Client: The target is a phasin domain-containing protein from Mycobacterium: MTRGAEERTPPSQPTLSSITAMQQWWSATQDDFNDMQKSAGDVQQAMTIFRPGALAAACQQVHDSAEVGLQSHLPSPDAELTAEIHAAIEDYHSAAHMCLAVAAGSPVDYDGEFLSSMSQADKHLRAARDIVKRTLSSI

The starting binder is a 90-residue minibinder: RPREVLRRMSGLQRYFLLGRELFRYVAERAPPGEDSEEVADRLWARLTPEERAEFLEFRPVRHRPTVVSPEELAERERAAREYVREIFER

Predicted complex (target, then binder):
């Protein structure tokens, strides 16, 4: 007969500890997270108002919000949250690189990859915010 | 025809080429001392919603990223310049 590890200290402290860790992480991260969303929104706006200088500047801000801002807060206290933010950062970095290269005159014609990278990044960032929201609302 | 060439571009390349050619057009024609962005805004305001949509078409093309040959890039640049001239001098 095999025995599993069935006994643990009875207090439910791991659940409170993980909610507290998320609260502290979100308090430290929230501004950079919101800046990431704003930077992505500024790209979308620049695409609708035909301001090429604004689009290039917004793409630079997407790069910086991902690589300098949001990246600095990884890992998060939740593995799924870390995976979503990491995926968002990778997709934002790819999109910003394509945008800035074309703005600088690159002869590479990026088919639909810019749009799909931005779209995928936005989906990952929304999923990340949903994880935070669910965790903090479980109180 | 310029539109046929523009249709071969991705939205990103098209946006930045049309943007460059619009500001070249403005620089060639703006009265001295006027802000180029203000002149460009006035030209933009003259367009119909349908014409603005032609500038702003960001739909995916089905191709993978492609290094455009120098000859094709030059054709795309000429098409963008011709299109800007046609739409604002009609």
């Amino acid at each position: 007969m095999t025995r599993g590890a069935e006994e643990r200290t009875p207090p439910s402290q791991p659940t409170l500890s993980s909610i507290t860790a998320m609260q502290q992480w979100w308090s430290a991260t929230q501004d950079d997270f919101n800046d990431m969303q704003k930077s992505a929104g500024d790209v979308q706006q620049a695409m609708t108002i035909f301001r090429p200088g604004a689009l290039a500047a917004a793409c630079q801000q997407v790069h910086d919000s991902a690589e300098v801002g949001l990246q600095s807060h990884l890992p998060s206290p939740d593995a799924e949250l870390t995976a979503e933010i990491h995926a968002a950062i990778e997709d934002y970095h790819s999109a910003a690189h394509m945008c800035l290269a074309v703005a600088a005159g690159s002869p590479v014609d990026y088919d639909g990859e810019f749009l799909s990278s931005m779209s995928q990044a936005d989906k990952h960032l929304r999923a990340a915010r949903d994880i935070v929201k669910r965790t903090l609302s479980s109180i | 025809r310029p539109r046929e060439v523009l249709r071969r571009m991705s939205g990103l390349q098209r946006y930045f080429l049309l943007g460059r050619e619009l500001f070249r057009y403005v620089a060639e024609r703006a009265p001295p001392g006027e802000d180029s962005e203000e002149v460009a805004d006035r030209l933009w305001a003259r367009l119909t919603p349908e014409e603005r949509a032609e500038f702003l078409e960001f739909r995916p093309v089905r191709h993978r990223p492609t290094v455009v040959s120098p000859e094709e890039l030059a054709e795309r640049e000429r098409a963008a310049r011709e299109y800007v001239r046609e739409i604002f001098e009609r």

What is the site like?

Consultant: The target offers a hydrophobic helical surface, including Met47, Leu55, Val102 and Phe114, flanked by two loops. One carries Phe50 and Arg51, and the other runs from Gly105 to Gly112. All structures and binding effects here are computed, not measured.

Client: The first trial changes binder Phe58, which rests against target Met47 and Leu115, to Ile. What happens?

Consultant: It scores below the parent sequence, meaning the best design so far. Ile58 makes no lasting target contact, probably lacking the ring's reach.

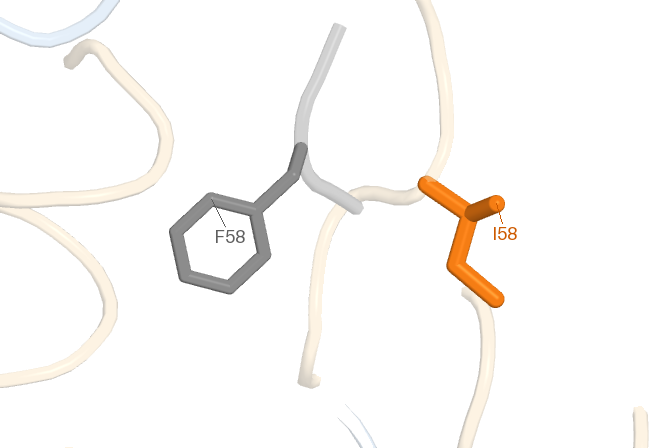
Phe58 to Ile, with the old binder laid onto the new pose and no target residue near enough to draw (close-ups show old side chains gray, new ones orange and target residues blue). The close-ups each come from a single predicted structure, whose polar contacts are dashed; a bond that most other predictions lack is treated as absent in the text.

Client: And Gly19 to Tyr? The glycine only grazes target Phe50 and Pro52.

Consultant: The predicted loss is large. Tyr19 packs against both, but binder Phe16 loses Pro52, suggesting that the added bulk crowds a close fit.

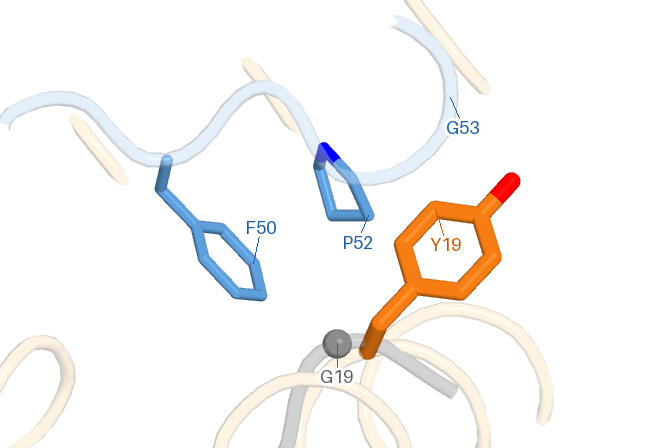
Gly19 to Tyr, with target Phe50, Pro52 and Gly53.

Client: What about Val61, at the fringe of target Asp111 and Gly112, to Tyr?

Consultant: It scores level with the parent sequence. The ring finds no steady partner on the target.

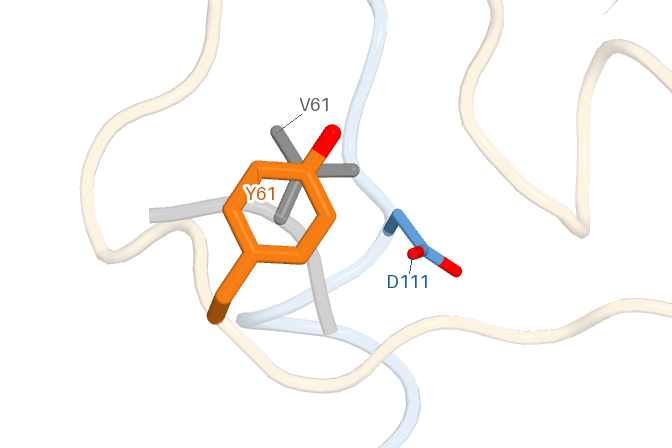
Val61 to Tyr, with target Asp111.

Client: Next are Leu12 to Val, Phe58 to Leu and Pro65 to Leu. Leu12 contacts target Met98, Cys99, Val102 and Phe114, Phe58 meets Met47 and Leu115, and Pro65 meets Tyr110 and Glu113.

Consultant: The modelled interaction gets much weaker, and no reliable binding arrangement emerges. Three packing residues change together, so blame cannot be assigned.

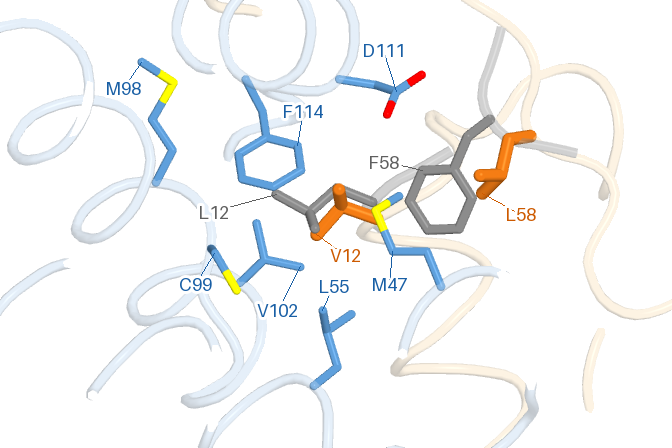
Leu12 to Val and Phe58 to Leu, with target residues including Met47, Val102 and Phe114.

Client: How does Gln13 to Met fare? The glutamine lies against target Asp109.

Consultant: It is predicted to boost binding, and Met13 joins the parent sequence. It also lies against Asp109, so the contacts don't explain the gain. A nonpolar chain may be easier to bury beside this loop.

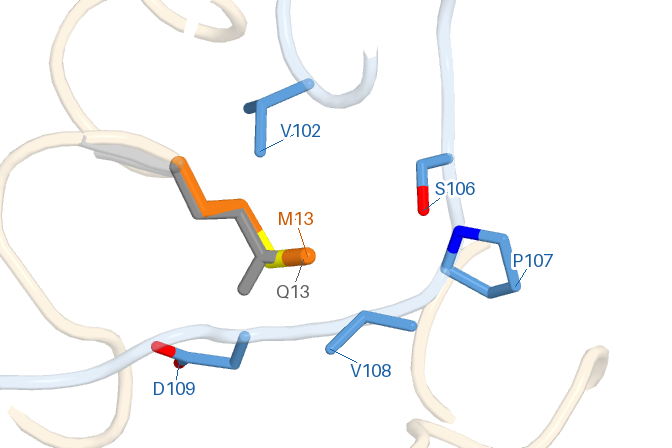
Gln13 to Met, with target Val102 and Ser106 through Asp109.

Client: And Tyr15 to Ile? Tyr15 hydrogen-bonds to the backbone of target Ala46 and Arg51 and packs against Phe50, Arg51, Pro52 and Leu55.

Consultant: That underperforms in silico. Ile15 touches target Met47, Phe50 and Pro52 but makes neither hydrogen bond, and binder Val61 loses its bond to target Asp111. The site seems to suit a long ring with a polar tip.

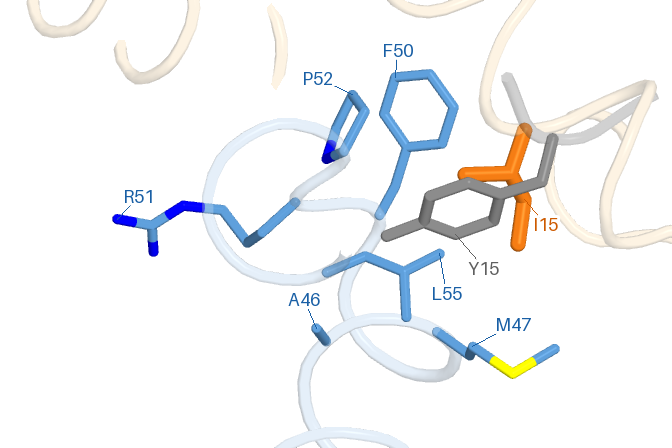
Tyr15 to Ile, with target Ala46, Met47, Phe50, Arg51, Pro52 and Leu55.

Client: What of Phe55 to Tyr, Pro60 to Arg and Val68 to His? Respectively, the originals pack against target Phe50, brush Asp111 and Gly112, and pair backbones with Pro107.

Consultant: The trio scores far below the parent sequence. The predicted placement is too uncertain to read contacts or a cause from.

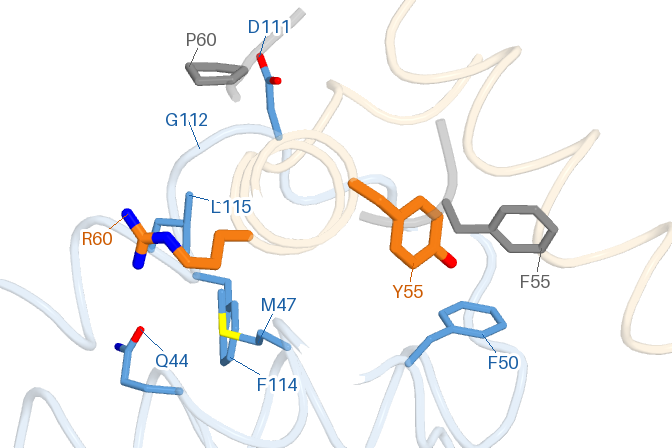
Phe55 to Tyr and Pro60 to Arg, laid onto the earlier design's pose, with target residues including Phe50, Asp111 and Gly112.

Client: Now Ser10 to Gly, Trp44 to Phe and Val61 to Leu. Ser10 hydrogen-bonds to target Asp109 and touches Asp111, Trp44 meets Phe50, and Val61 now has a backbone bond to Asp111.

Consultant: This brings a predicted gain, and all three carry forward. Gly10 keeps only the backbone bond to target Asp109, while Phe44 and Leu61 retain their predecessors' contacts. The serine side chain looks dispensable, but the source of the gain is unclear.

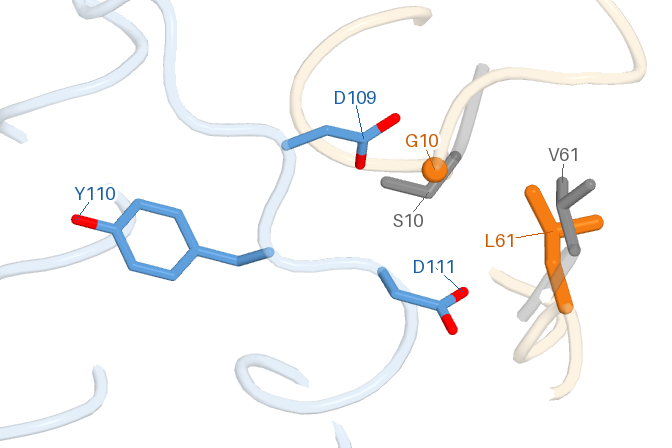
Ser10 to Gly and Val61 to Leu, with target Asp109, Tyr110 and Asp111.

Client: Thr66 pairs its backbone with that of target Asp109. What if it becomes Arg?

Consultant: Predicted binding is essentially unchanged, so Thr66 stays. The pairing persists, as suits a bond that needs no side chain, and binder Val67 picks up target Pro107.

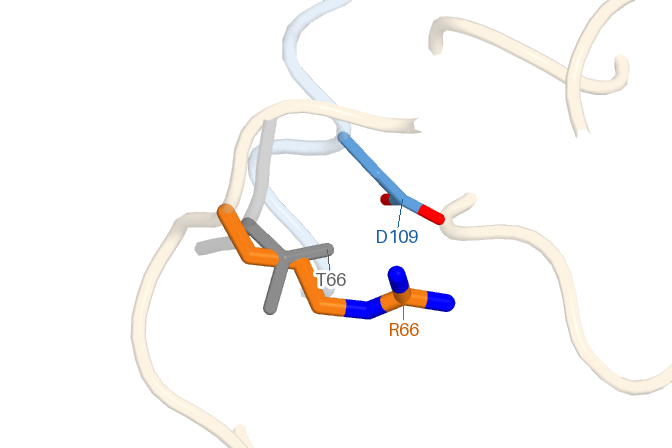
Thr66 to Arg, with target Asp109.

Client: Suppose Thr66 to Arg comes with Glu54 to Ile, Leu56 to Ile and Arg59 to Glu. Glu54 has no steady target contact, Leu56 meets target Thr48 and Phe50, and Arg59 skims Asp111.

Consultant: The set outperforms in silico and becomes the parent sequence. Ile56 adds target Met47, Glu59 skims Gly112 and Leu115, and Ile54 still has no partner. Binder Leu61 and Val67 gain packing, while Phe16 and Leu18 lose some. Arg66 alone was neutral, but no other mutation is isolated.

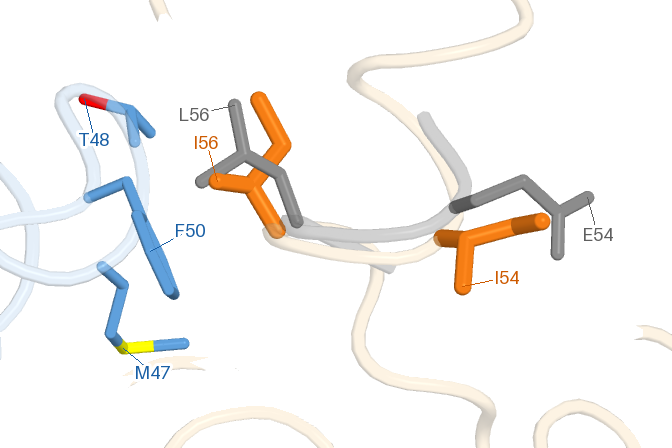
Leu56 to Ile and Glu54 to Ile, with target Met47, Thr48 and Phe50.

Client: And Phe44, against target Phe50, to Ile?

Consultant: It scores about the same, so Phe44 remains. Ile44 still reaches Phe50 amid small shifts in neighboring contacts, so a ring appears optional here.

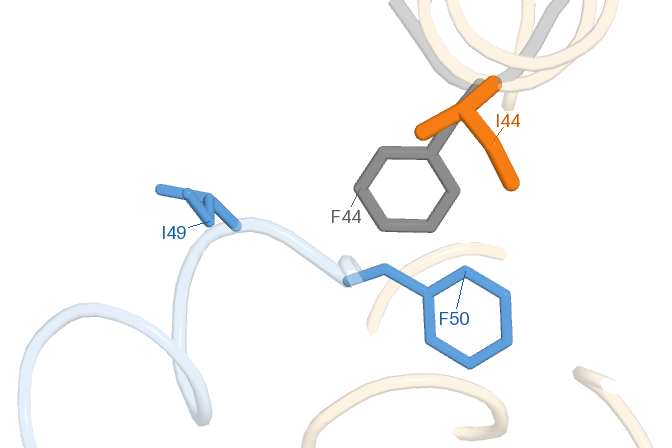
Phe44 to Ile, with target Ile49 and Phe50.

Client: Next come Tyr15 to Met, Tyr25 to Ala, Phe58 to Val and Arg66 to Glu. Tyr15 and Arg66 make the bonds already described, Tyr25 has no steady contact, and Phe58 now meets target Met47 and Phe114.

Consultant: These are predicted to diminish binding. Met15 lacks the hydrogen bonds, Val58 reaches only target Leu115, and Glu66 keeps the backbone pairing. Binder Arg62 also loses its salt bridge to target Asp111. Any of those losses could contribute.

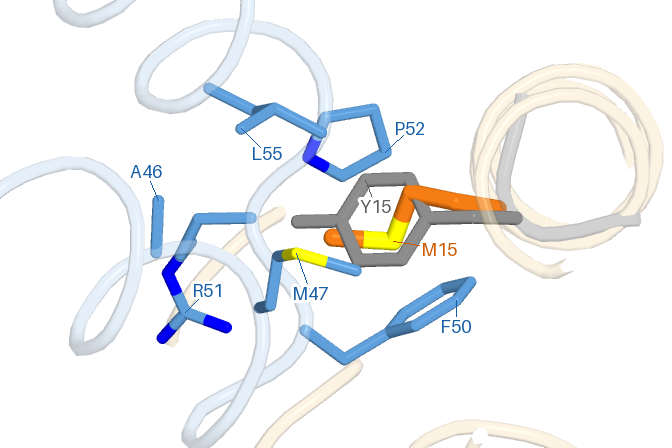
Tyr15 to Met, with target residues including Ala46, Phe50 and Arg51.

Client: How about Leu18 to Met, Arg20 to Val and Pro65 to His? Leu18 grazes target Phe50, Arg20 grazes Val102 and Gly105, and Pro65 rests on Tyr110 and Glu113.

Consultant: There is no clear predicted change. Met18 packs against target Phe50, Val20 loses touch, and His65 adds Val108 and hydrogen bonds to Glu113. Extra contacts evidently need not improve the prediction.

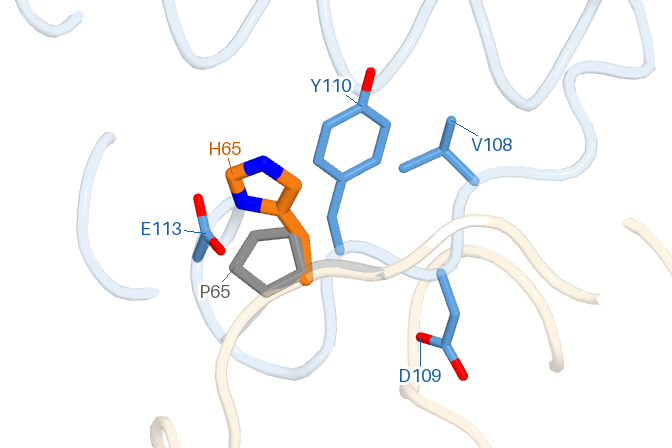
Pro65 to His, with target Val108, Asp109, Tyr110 and Glu113.

Client: And Leu12 to Phe, Leu18 to Gln and Pro65 to Glu? Leu12 still sits among target Met98, Cys99, Val102 and Phe114, and the other two are as just described.

Consultant: They score far below the parent sequence. Phe12 trades target Met98 for Leu55, Gln18 still only grazes Phe50, and Glu65 lies against Glu113. Binder Ile56, Phe58 and Leu61 each lose a contact. An oversized ring or charge repulsion could be responsible.

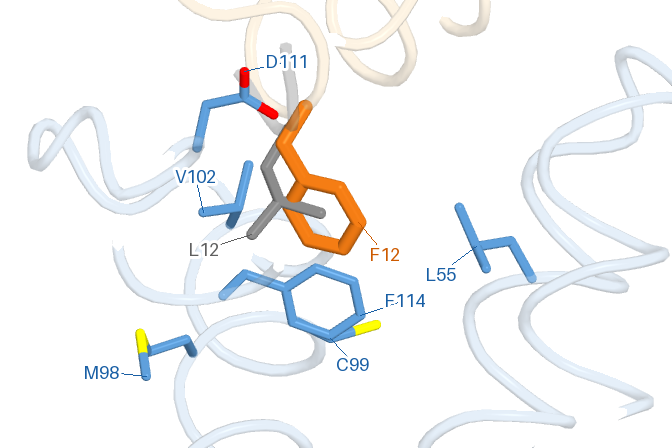
Leu12 to Phe, with target residues including Leu55, Met98, Val102 and Phe114.

Client: What about Ile56 to Leu, Leu61 to Val, Arg66 to Thr and Glu72 to Thr? Ile56 touches target Met47, Thr48 and Phe50, Leu61 lines Asp111 through Glu113, Arg66 pairs with Asp109, and Glu72 has no steady partner.

Consultant: The modelled interaction holds about steady, and the parent sequence stands. Leu56 gives up target Met47, Val61 gives up packing against Asp111, and Thr66 keeps the pairing. Three earlier mutations revert without evident cost, suggesting tolerant positions.

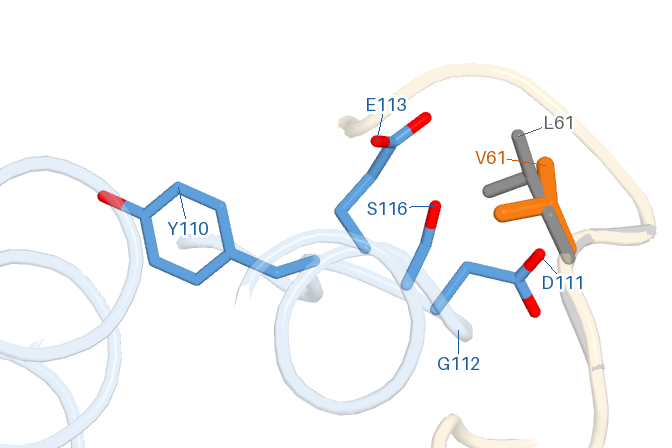
Leu61 to Val, with target Tyr110 through Glu113 and Ser116.

Client: Then Tyr15 to Phe, Phe55 to Met and Val68 to Arg? The originals bond to the backbone of target Ala46 and Arg51, pack against Phe50, and pair with Pro107, respectively.

Consultant: A large predicted loss follows. Phe15 keeps the packing but has no hydroxyl for hydrogen bonding. Met55 still meets target Phe50, and Arg68 adds a salt bridge to Asp109. The missing hydroxyl is a plausible cause, though it is not isolated.

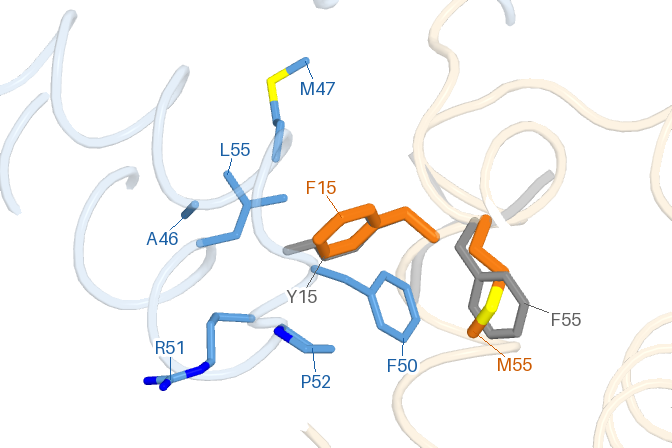
Tyr15 to Phe and Phe55 to Met, with target residues including Ala46, Phe50 and Arg51.

Client: Consider Leu12 to Val, Phe16 to Tyr and Leu18 to Gln. Leu12 and Leu18 sit as before, and Phe16 contacts target Pro52, Leu55, Cys99, Val102 and Ala103.

Consultant: The combination underperforms in silico. Val12 loses target Met98 and Cys99, while Tyr16 keeps its packing and bonds to the Ala56 backbone. Valine may underfill the pocket, or the added polar groups may be costly to bury.

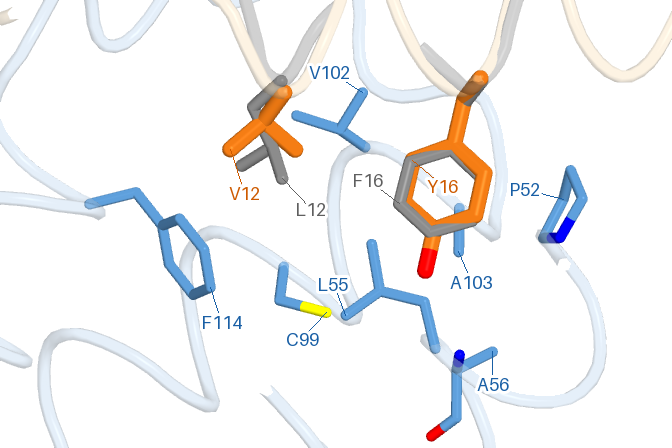
Phe16 to Tyr and Leu12 to Val, with target residues including Ala56, Cys99 and Phe114.

Client: And Tyr15 to Arg, Phe44 to Tyr and Phe58 to Tyr? Tyr15 has its two backbone partners, Phe44 meets target Phe50, and Phe58 meets Met47 and Phe114.

Consultant: The modelled interaction gets weaker. Arg15 bonds to the backbone of target Ala46, Met47 and Ile49 but loses Arg51 and Pro52. Tyr44 keeps Phe50, and Tyr58 loses Phe114. Hydrogen bonds alone may not replace the fit of Tyr15.

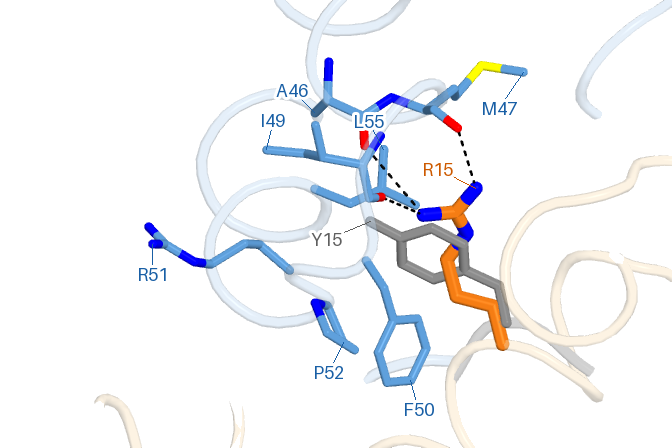
Tyr15 to Arg, with target residues including Ala46, Met47, Ile49 and Arg51.

Client: What about Leu22 to Ile, Phe58 to Ile and Arg62 to His? Leu22 meets target Phe50, Phe58 meets Met47 and Phe114, and Arg62 holds Asp111 by a salt bridge and a backbone bond.

Consultant: They score below the parent sequence. Ile22 keeps target Phe50, Ile58 swaps Phe114 for Leu115, and His62 hardly reaches Asp111. Ile58 was already unfavorable alone, and the lost charge pair may contribute.

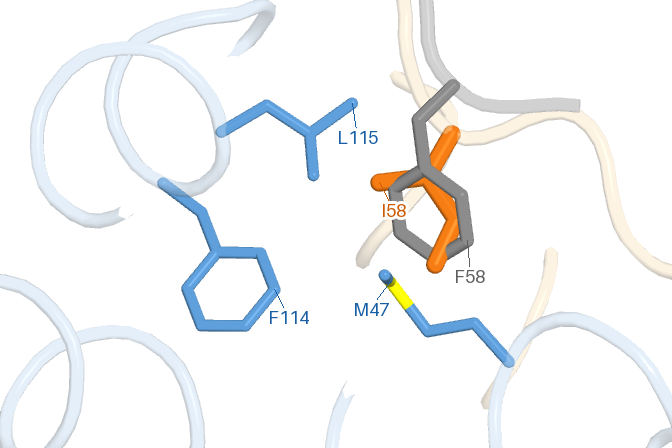
Phe58 to Ile, with target Met47, Phe114 and Leu115.

Client: Which design comes out best overall?

Consultant: It carries Gly10, Met13, Phe44, Ile54, Ile56, Glu59, Leu61 and Arg66, and scores far above the start with a confidently predicted interface: RPREVLRRMGGLMRYFLLGRELFRYVAERAPPGEDSEEVADRLFARLTPEERAIFIEFEPLRHRPRVVSPEELAERERAAREYVREIFER

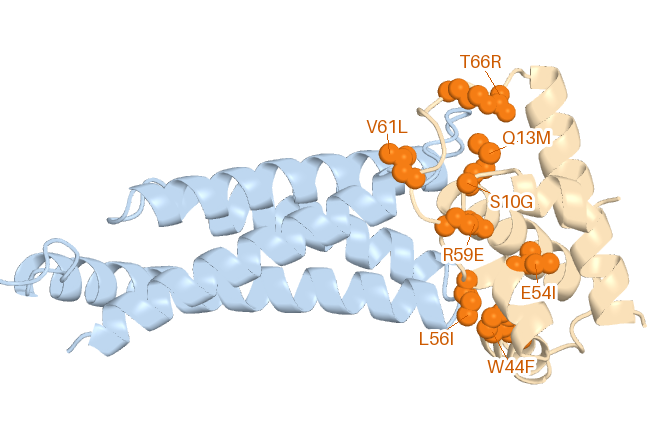
The final complex, with the target pale blue, the binder pale orange and side chains that differ from the start as orange spheres.

Client: So what does this target want from a binder?

Consultant: The predictions favor a closely fitted hydrophobic core. Binder Leu12 and Phe16 cover the patch around target Cys99 and Val102, Tyr15 combines ring packing with hydrogen bonds to target backbone, and Phe58 reaches target Met47 and Phe114. Nonpolar side chains at binder positions 22, 44, 55 and 56 surround target Phe50, and Met is favored over Gln at 13.

Around that core, binder positions 10, 66 and 68 grip the target loop through backbone bonds, while binder Asp41, Arg62 and Arg76 form salt bridges with target Arg51, Asp111 and Asp109, respectively. Positions 44, 61 and 66 tolerate several side chains.

The predictions argue against bulk at Gly19 and against replacing Tyr15 or Phe58. Resizing Leu12 also looks risky, though that evidence comes only from combined mutations.